# Nanobody mutants against LRR and PYD domains-containing 14-like protein

The target is LRR and PYD domains-containing 14-like protein from Clupeocephala.

Target sequence: MVLGCDKSLLLQFLAHVRPEEAESLSGALGEELDLSQTQLDPQVCRGLVLILEYCEGLTELDLSQCRLTDHNLDLLLPNLHKVQNIDFSGNNITDAGAQKIHSIVTRNSNIKTVRLFNNRIESREIFSTDPRFEIC

Starting nanobody, numbered sequentially along the chain: QVQLVESGGGLVQPGRSLRLSCAASGYTISRSVMAWYRQAPGKQRELVASILSNGSTDYADSVKGRFTISRDNGKNTVYLQMNSLKPEDTAVYYCNVEFRDYWGQGTQVTVSS

Here is the predicted structure of the unmutated complex.
Amino acid sequence: MVLGCDKSLLLQFLAHVRPEEAESLSGALGEELDLSQTQLDPQVCRGLVLILEYCEGLTELDLSQCRLTDHNLDLLLPNLHKVQNIDFSGNNITDAGAQKIHSIVTRNSNIKTVRLFNNRIESREIFSTDPRFEIC
Amino acid sequence: QVQLVESGGGLVQPGRSLRLSCAASGYTISRSVMAWYRQAPGKQRELVASILSNGSTDYADSVKGRFTISRDNGKNTVYLQMNSLKPEDTAVYYCNVEFRDYWGQGTQVTVSS
Repeated sequence: MVLGCDKSLLLQFLAHVRPEEAESLSGALGEELDLSQTQLDPQVCRGLVLILEYCEGLTELDLSQCRLTDHNLDLLLPNLHKVQNIDFSGNNITDAGAQKIHSIVTRNSNIKTVRLFNNRIESREIFSTDPRFEIC
Repeated sequence: QVQLVESGGGLVQPGRSLRLSCAASGYTISRSVMAWYRQAPGKQRELVASILSNGSTDYADSVKGRFTISRDNGKNTVYLQMNSLKPEDTAVYYCNVEFRDYWGQGTQVTVSS
């Protein structure tokens, strides 16, 4: 159970993204929100921003294999600091998006791990000095 | 009872500007995702602009650089500034609170020479 979360908002969001599992997930949500393999179009991203603002107990966010692009990532960037561990693996993030993630993570000590495996990132040298990034 | 009331629509010539307003009552918009949608005759309703609770904005490609969404939380009102209007912008414009299923009745915008 995520403490302090607006349960009706959480249920409406989950009903949108995972309709067959929404009630079960809303009642069992702990510190992790697993949205892996959910298409993160702009509307879903706007809803996720609300969840991150209203659900204060979340520390883990799995956004792997969500077809996430740099454009849609931009909507989430201001809220990344609200969680400690984020999985962006298996998306369509390019060097431009990765550079923005790097900038946010290096300025936020509360972020503990960021996974970026299997994206479209070719320039990886900026990540080599910060062990919080899991990219290769 | 939640109401969203759009205003500011009308008939204008191409290249001119309009400012739409959406006044909310029965619901406080300050921490909401507010959106403008439009629907042209024979077309599906499409997103035009949104303003997120974190302050971020998002625009349809067809309106980027011409339209600006903003919010005045003190007046519980969201705005859409529409510059350099084109005939293709002709539609009914709707205000929406995302993930709460609240919609306004719409305001007509017609851009015609």

All structures and binding effects described here are predicted by computation, and none has been measured.

## CDR1 and its neighbouring loops

Q: With the starting nanobody as the baseline, what does R31I in CDR1 do?

A: Computed binding goes down. The binder's Arg31 lies against target Tyr54 and hydrogen-bonds to it through its own backbone. Isoleucine keeps that backbone, but its shorter, branched side chain may fit the tyrosine less well. The mutant has no reliable placement on the target, and Arg31 stays.

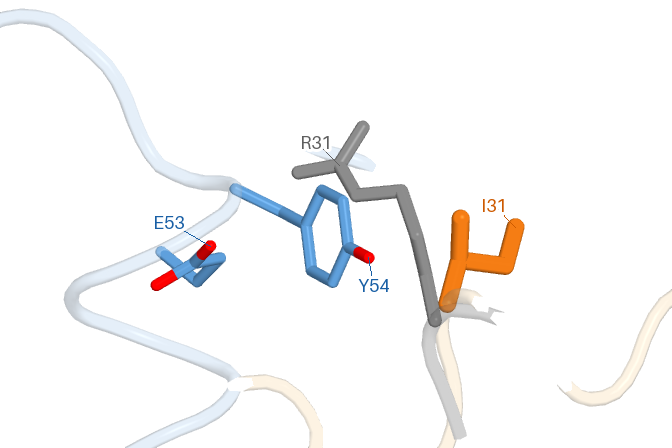
R31I beside target Glu53 and Tyr54, with the old side chain in gray, the new one in orange and target residues in blue. Each close-up shows one of several predicted models, with close polar atoms joined by dashes; the text follows the consensus of the predictions, so the two can differ.

Q: What happens when V33P, N54Q, S56Q and F99S change all three CDRs at once?

A: Computed binding goes down sharply. In the baseline, Val33 rests on target Arg46 and Leu50, Asn54 hydrogen-bonds to target Asn79, and Ser56 only grazes the surface. Phe99 covers target Phe13, Gln43, Gly47 and Leu50, which a small serine could hardly do. No dependable pose emerges, and the blame cannot be divided among the mutations. None is kept.

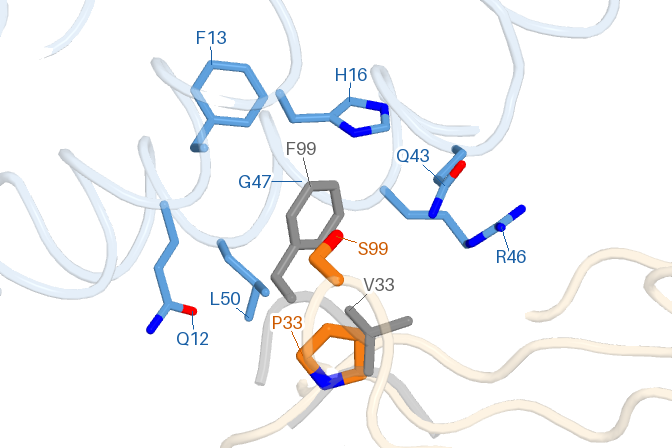
F99S and V33P laid onto the baseline pose, near target Phe13, Gln43, Arg46, Gly47 and Leu50.

Q: How does the pair S50D and E98D, in CDR2 and CDR3, fare?

A: Computed binding goes down a long way. The binder's Glu98 forms a salt bridge with target Arg46, which Ser50 just brushes. Aspartate at 98 keeps the charge with less reach, while aspartate at 50 may crowd the site with another acid. Either could explain why the pose becomes uncertain, and both are discarded.

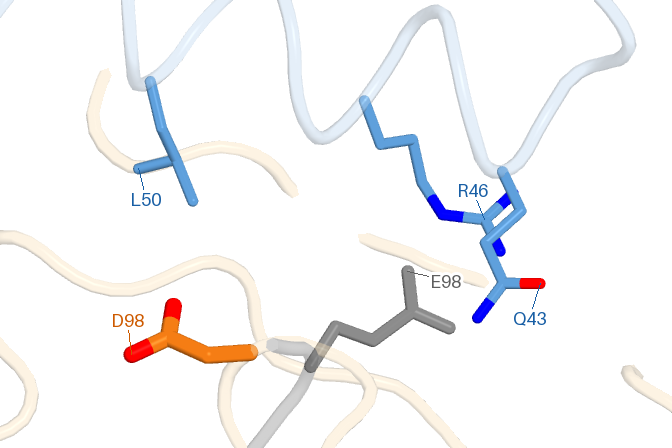
E98D superimposed on the baseline pose, with target Gln43, Arg46 and Leu50.

Q: What is the effect of S56N alone, in CDR2?

A: Computed binding stays about level. The binder's Ser56 makes only glancing contact with target Leu75 and Pro78, whereas asparagine hydrogen-bonds to the backbone of target Asp74. The new bond may simply replace one that the same groups made with water. The baseline keeps serine.

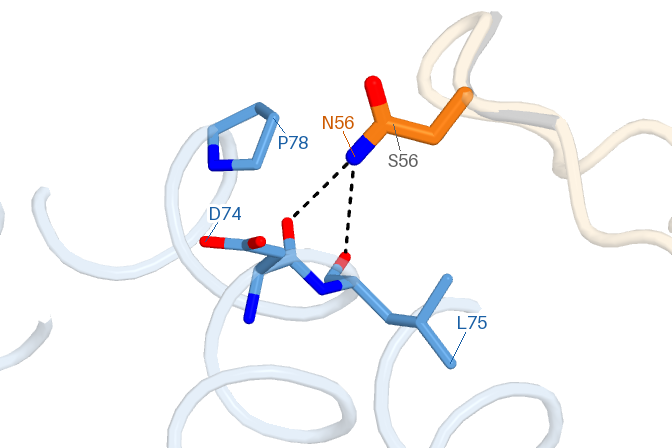
S56N next to target Asp74, Leu75 and Pro78.

Q: How does the nanobody respond to V33F in CDR1?

A: Computed binding goes down. The binder's Val33 nestles against target Arg46 and Leu50, and with phenylalanine the complex cannot be modelled convincingly. Both side chains are hydrophobic, so the likely problem is a ring too large for the space. Valine remains.

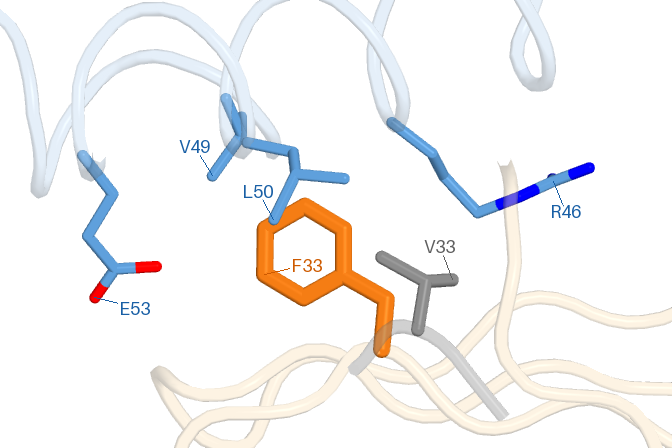
V33F among target Arg46, Val49, Leu50 and Glu53.

## CDR3 and the surrounding positions

Q: What follows from E98L in CDR3?

A: Computed binding goes down, and the mutation is dropped. Leucine is similar in size to glutamate but has no charge, so it cannot maintain the salt bridge to target Arg46. The mutant's position on the target is unclear. Because this is a lone mutation, it gives direct support to the value of the binder's Glu98.

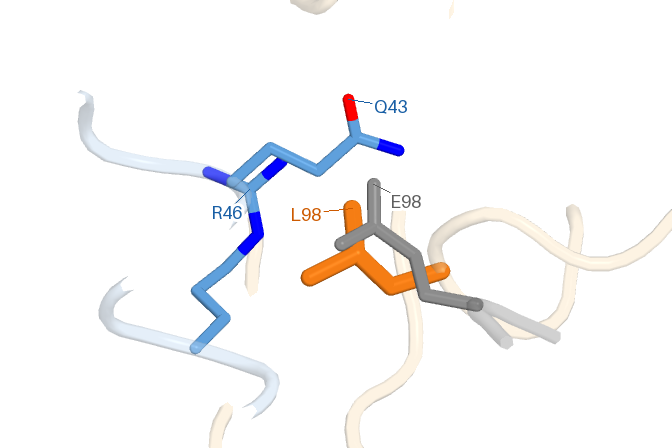
E98L placed on the baseline pose, beside target Gln43 and Arg46.

Q: What about V33P by itself?

A: Computed binding goes down steeply. Valine's packing against target Arg46 and Leu50 gives way to an unresolved pose. Proline is compact, but it restricts the backbone and removes an amide hydrogen, which may distort the end of CDR1. This mutation could therefore account for the earlier four-mutation result, although that does not clear the other three. The baseline is unchanged.

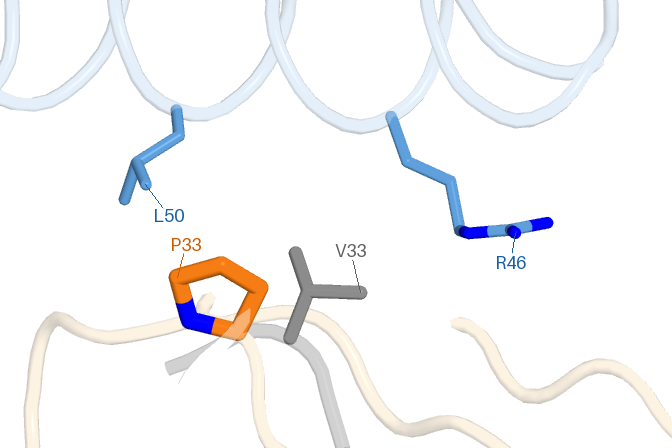
V33P facing target Arg46 and Leu50.

Q: How does S56A in CDR2 compare with the baseline?

A: Computed binding hardly moves. Alanine skims target Leu75, much as serine skims Leu75 and Pro78, so the hydroxyl seems dispensable. Elsewhere, the binder's Arg31 gains packing and a salt bridge with target Glu53, without any clear overall benefit. The mutant is not adopted.

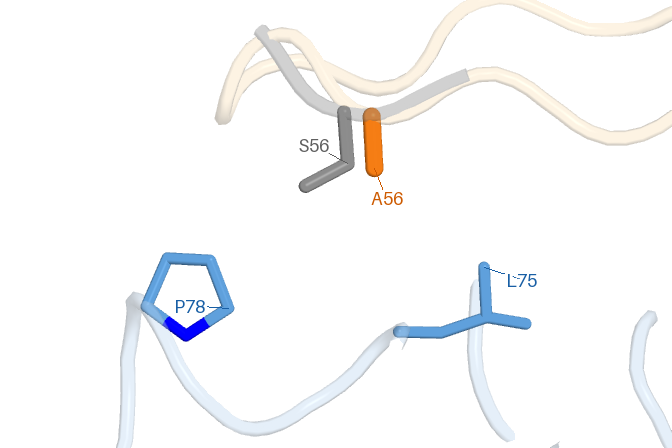
S56A near target Leu75 and Pro78.

Q: What comes of combining T57A in CDR2 with E98D in CDR3?

A: Computed binding goes down heavily, and neither mutation is retained. The binder's Thr57 has only marginal contact with target Leu75, while Glu98 pairs with target Arg46. Both mutants containing E98D lack a trustworthy pose, which suggests that the acid needs glutamate's length. E98D is never tested alone, however.

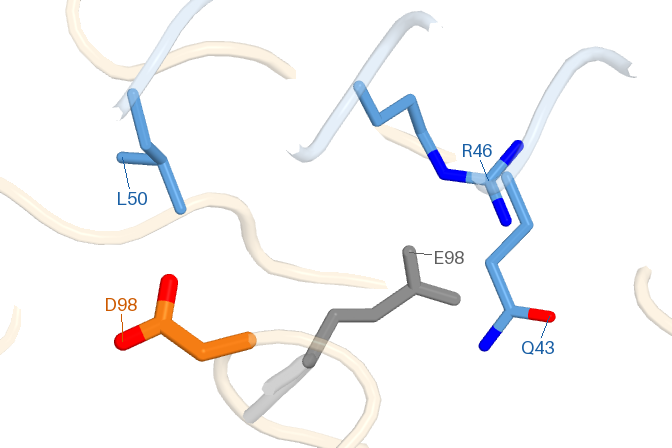
E98D overlaid on the baseline pose, with target Gln43, Arg46 and Leu50.

## The loops around target Arg46

Q: What do S32G in CDR1 and S50A, L52H and T57G in CDR2 do together?

A: Computed binding goes up, and this mutant becomes the baseline. Ala50 packs against target Arg46, which serine only brushed. His52 keeps leucine's contacts with target Arg46 and Val49 but loses Leu75. Gly32 still grazes target Leu50, and Gly57 has no lasting contact.

The binder's Asn54 also loses its hold on target Val49, Pro78 and Asn79, so the contacts alone do not explain the gain. Smaller side chains may let the loops settle better, but no single mutation can be credited.

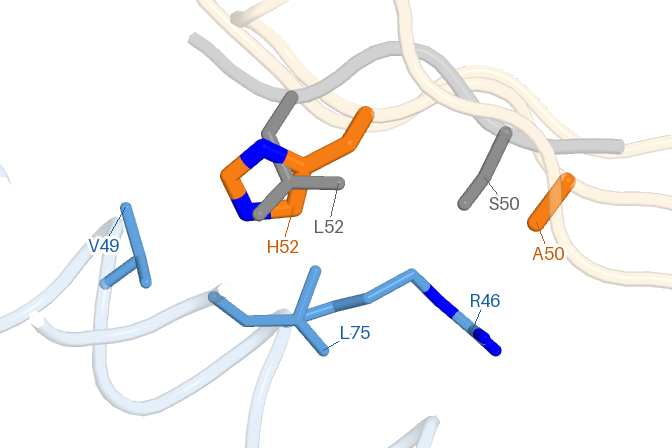
L52H and S50A beside target Arg46, Val49 and Leu75.

Q: On this baseline, what is the result of E98Y with F99Q in CDR3?

A: There is a large drop in computed binding. Tyrosine cannot reproduce the salt bridge from the binder's Glu98 to target Arg46. Glutamine replaces the Phe99 ring, which here lies across target Phe13, His16, Gln43 and Gly47. Losing both charge pairing and aromatic packing plausibly explains the absence of a settled pose. The pair is set aside.

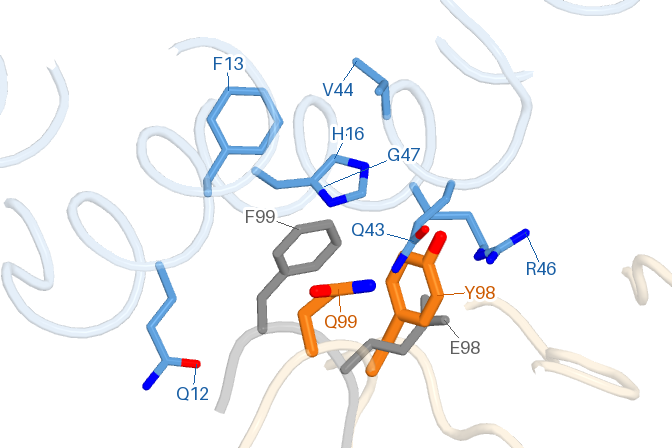
F99Q and E98Y laid onto the baseline pose, near target Phe13, His16, Gln43, Arg46 and Gly47.

Q: How do D58I in CDR2 and E98P in CDR3 affect the nanobody?

A: Computed binding goes down by a wide margin. The binder's Asp58 and Glu98 both form salt bridges with target Arg46, and this mutant removes both charges. Proline may also reshape CDR3. No credible pose is found, and the separate worth of Asp58 remains unknown. Both acids stay.

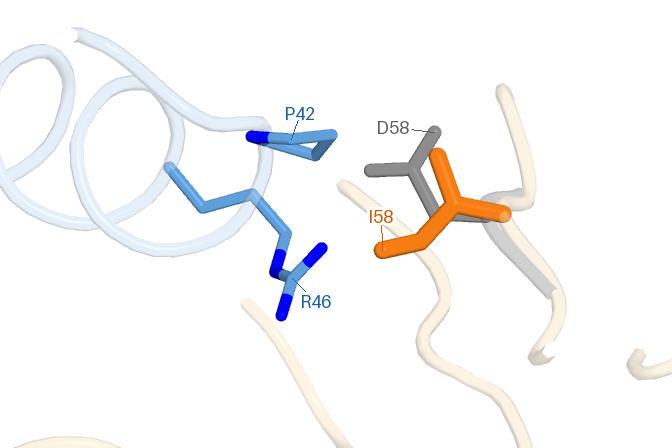
D58I superimposed on the baseline pose, next to target Pro42 and Arg46.

Q: What happens when H52L returns this CDR2 position to its starting residue?

A: Computed binding goes up greatly, making this the new baseline. Histidine packs on target Arg46 and Val49, while leucine here packs only on Arg46, so the contacts do not account for the rise. A nonpolar side chain may be easier to bury against this part of the target. The earlier gain probably came from some combination of S32G, S50A and T57G, in spite of L52H.

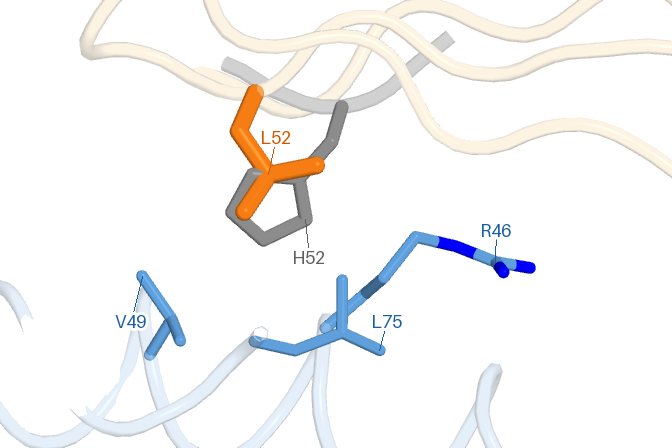
H52L with target Arg46, Val49 and Leu75.

## CDR2 and the wider interface

Q: What is the outcome of S56R and G57F, side by side in CDR2?

A: Computed binding goes up, and both mutations join the baseline. Neither old residue has a persistent target contact. Arg56 reaches across target Asp74, Leu75 and Pro78, forming a salt bridge with Asp74 and a hydrogen bond to its backbone. Phe57 only skims target Leu75.

The binder's Leu52 also regains target Leu75, and Asn54 packs on target Val49 and bonds to the Leu75 backbone, although Ala50 loses its packing on target Arg46. Arginine offers reach and charge that asparagine and alanine lacked at 56. That makes it the likelier contributor, but it is not tested apart from G57F.

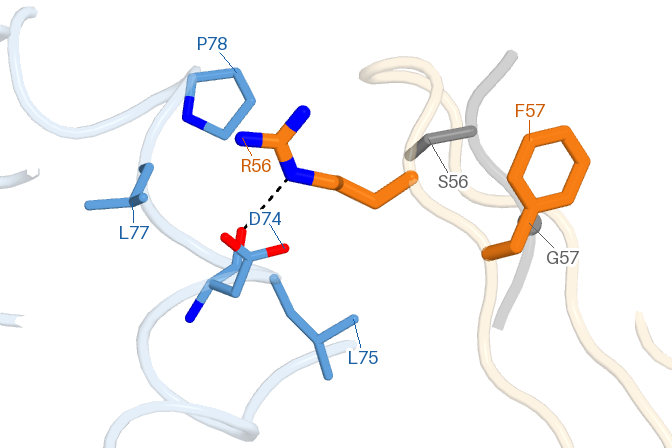
S56R and G57F alongside target Asp74, Leu75, Leu77 and Pro78.

Q: How does a mutant with L52I, S53R and N54Y in CDR2 and F99Q in CDR3 perform?

A: Computed binding goes down sharply, so the baseline stands. Ile52 loses target Leu75, and Arg53 packs on target Leu50 and Glu53 in place of serine's hydrogen bond to Glu53. Tyr54 keeps none of asparagine's contacts, and Gln99 only brushes the patch that phenylalanine covered.

The binder's Arg56 gives up its bonds to target Asp74 for one to Asn79, and Arg31 loses its bond to target Tyr54. A few new contacts, including one from the Glu98 backbone to target Gln43, evidently do not make up for such scattered losses.

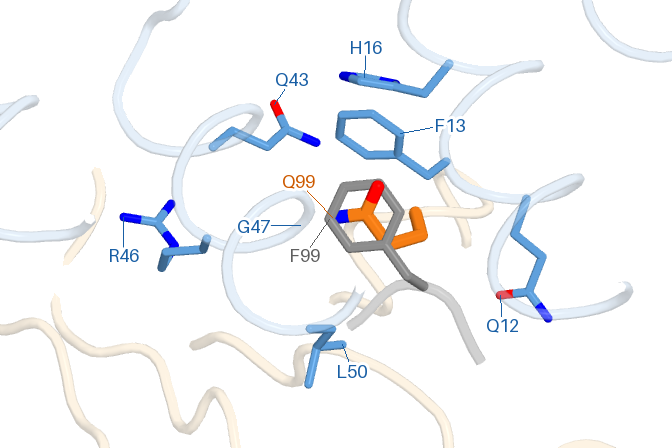
F99Q near target Gln12, Phe13, His16, Gln43, Gly47 and Leu50.

Q: What results from R31H, N54A, E98Y and F99M, spread over the three CDRs?

A: A large fall in computed binding results, and the nanobody adopts a different pose. His31 and Ala54 have no steady hold on the target. Tyr98 packs on target Leu9, Gln12, Phe13, Gly47 and Leu50 and bonds to the Gly47 backbone, but the salt bridge to Arg46 is gone. Met99 retains much of phenylalanine's patch. Extra CDR3 packing apparently cannot offset the losses, and the mutant is discarded.

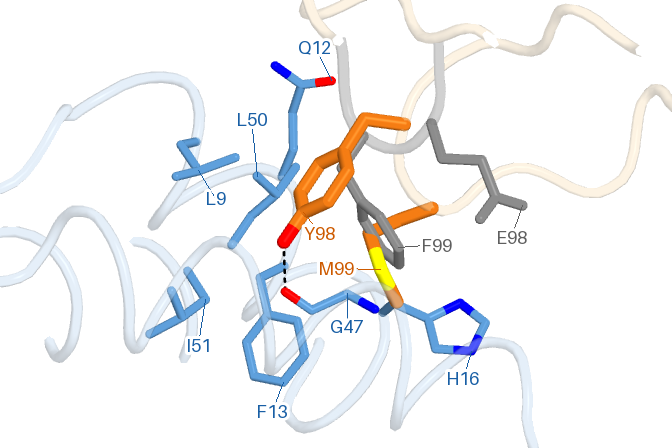
F99M and E98Y among target Leu9, Gln12, Phe13, His16, Gly47 and Leu50.

Q: What do G32D in CDR1 and N54I in CDR2 do?

A: Computed binding goes down a great deal. Asp32, like glycine, only grazes target Leu50. Isoleucine cannot make Asn54's side-chain hydrogen bonds, and it leaves target Val49, Leu75, Pro78 and Asn79 to pack on Leu50, Glu53 and Tyr54. The binder's Ser53 switches its bond from target Glu53 to Tyr54, and Arg31 loses its own bond to that tyrosine. CDR2 seems to slide along the surface, though either mutation could be responsible. Neither is carried forward.

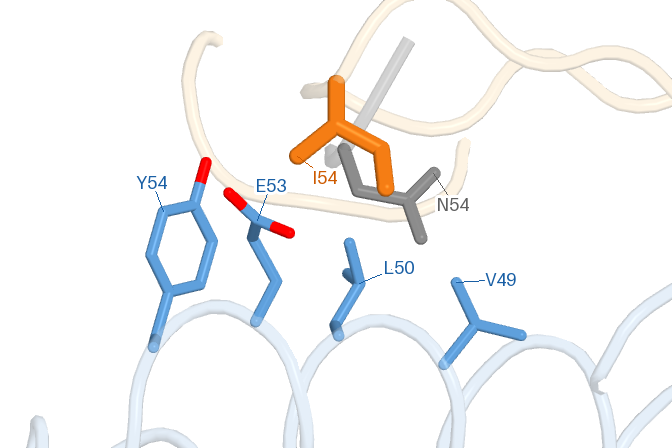
N54I with the old binder laid onto the new pose, beside target Val49, Leu50, Glu53 and Tyr54.

Q: What is the combined effect of R31L, N54V, D58F and F99Y?

A: Computed binding goes down severely, and the baseline is kept. Hydrophobic residues replace the binder's Arg31 at target Tyr54, Asn54 at target Asn79 and Asp58 at target Arg46. Tyr99 adds a hydroxyl to a ring that packs against several target residues. With the pose in doubt and several polar contacts at stake, the cost of each mutation is unknown.

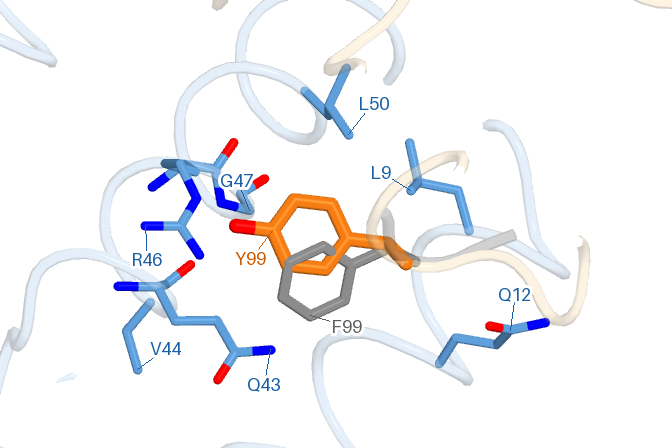
F99Y placed on the baseline pose, near target Leu9, Gln12, Gln43, Arg46, Gly47 and Leu50.

## What the target asks of a binder

The best design overall is the mutant that gained S56R and G57F. Relative to the starting nanobody it carries S32G, S50A, S56R and T57F. Its computed binding is far stronger, and its interface is predicted with confidence.

Final sequence: QVQLVESGGGLVQPGRSLRLSCAASGYTISRGVMAWYRQAPGKQRELVAAILSNGRFDYADSVKGRFTISRDNGKNTVYLQMNSLKPEDTAVYYCNVEFRDYWGQGTQVTVSS

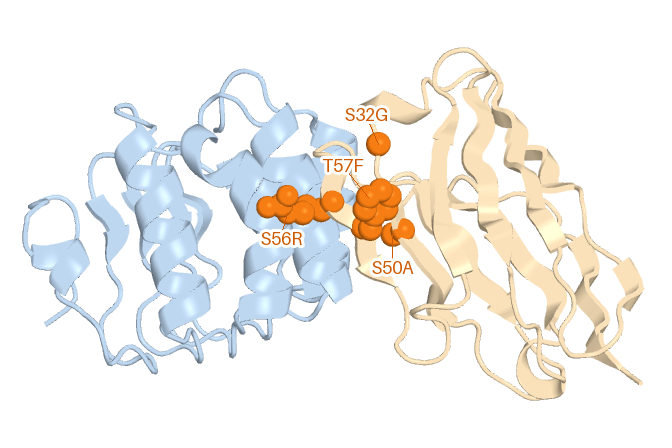
The whole final complex, with the target in pale blue, the binder in pale orange and the side chains that differ from the start as orange spheres.

The predictions favor an interface built around target Arg46. The binder's Asp58 and Glu98 pair with its charge, while Val33, Leu52 and framework Leu47 pack against it. Single mutations support glutamate over leucine at 98, valine over phenylalanine or proline at 33, and leucine over histidine at 52.

On one side, the predictions favor the binder's Phe99 across target Phe13, His16, Gln43, Gly47 and Leu50, with Arg100 paired to target Asp6. On the other, they favor polar CDR2 residues: Ser53 for target Glu53, Asn54 for target Asn79 and the Leu75 backbone, and a long, positive Arg56 for target Asp74. These preferences rest on modelled contacts and combined mutations, as do the small residues at binder positions 32 and 50. Arg31, against target Tyr54, is favored over isoleucine in a direct comparison.

The predictions argue against shortening or neutralizing the acids around target Arg46, putting bulk or proline at binder position 33, and trading the polar contacts of Asn54 for hydrophobic packing.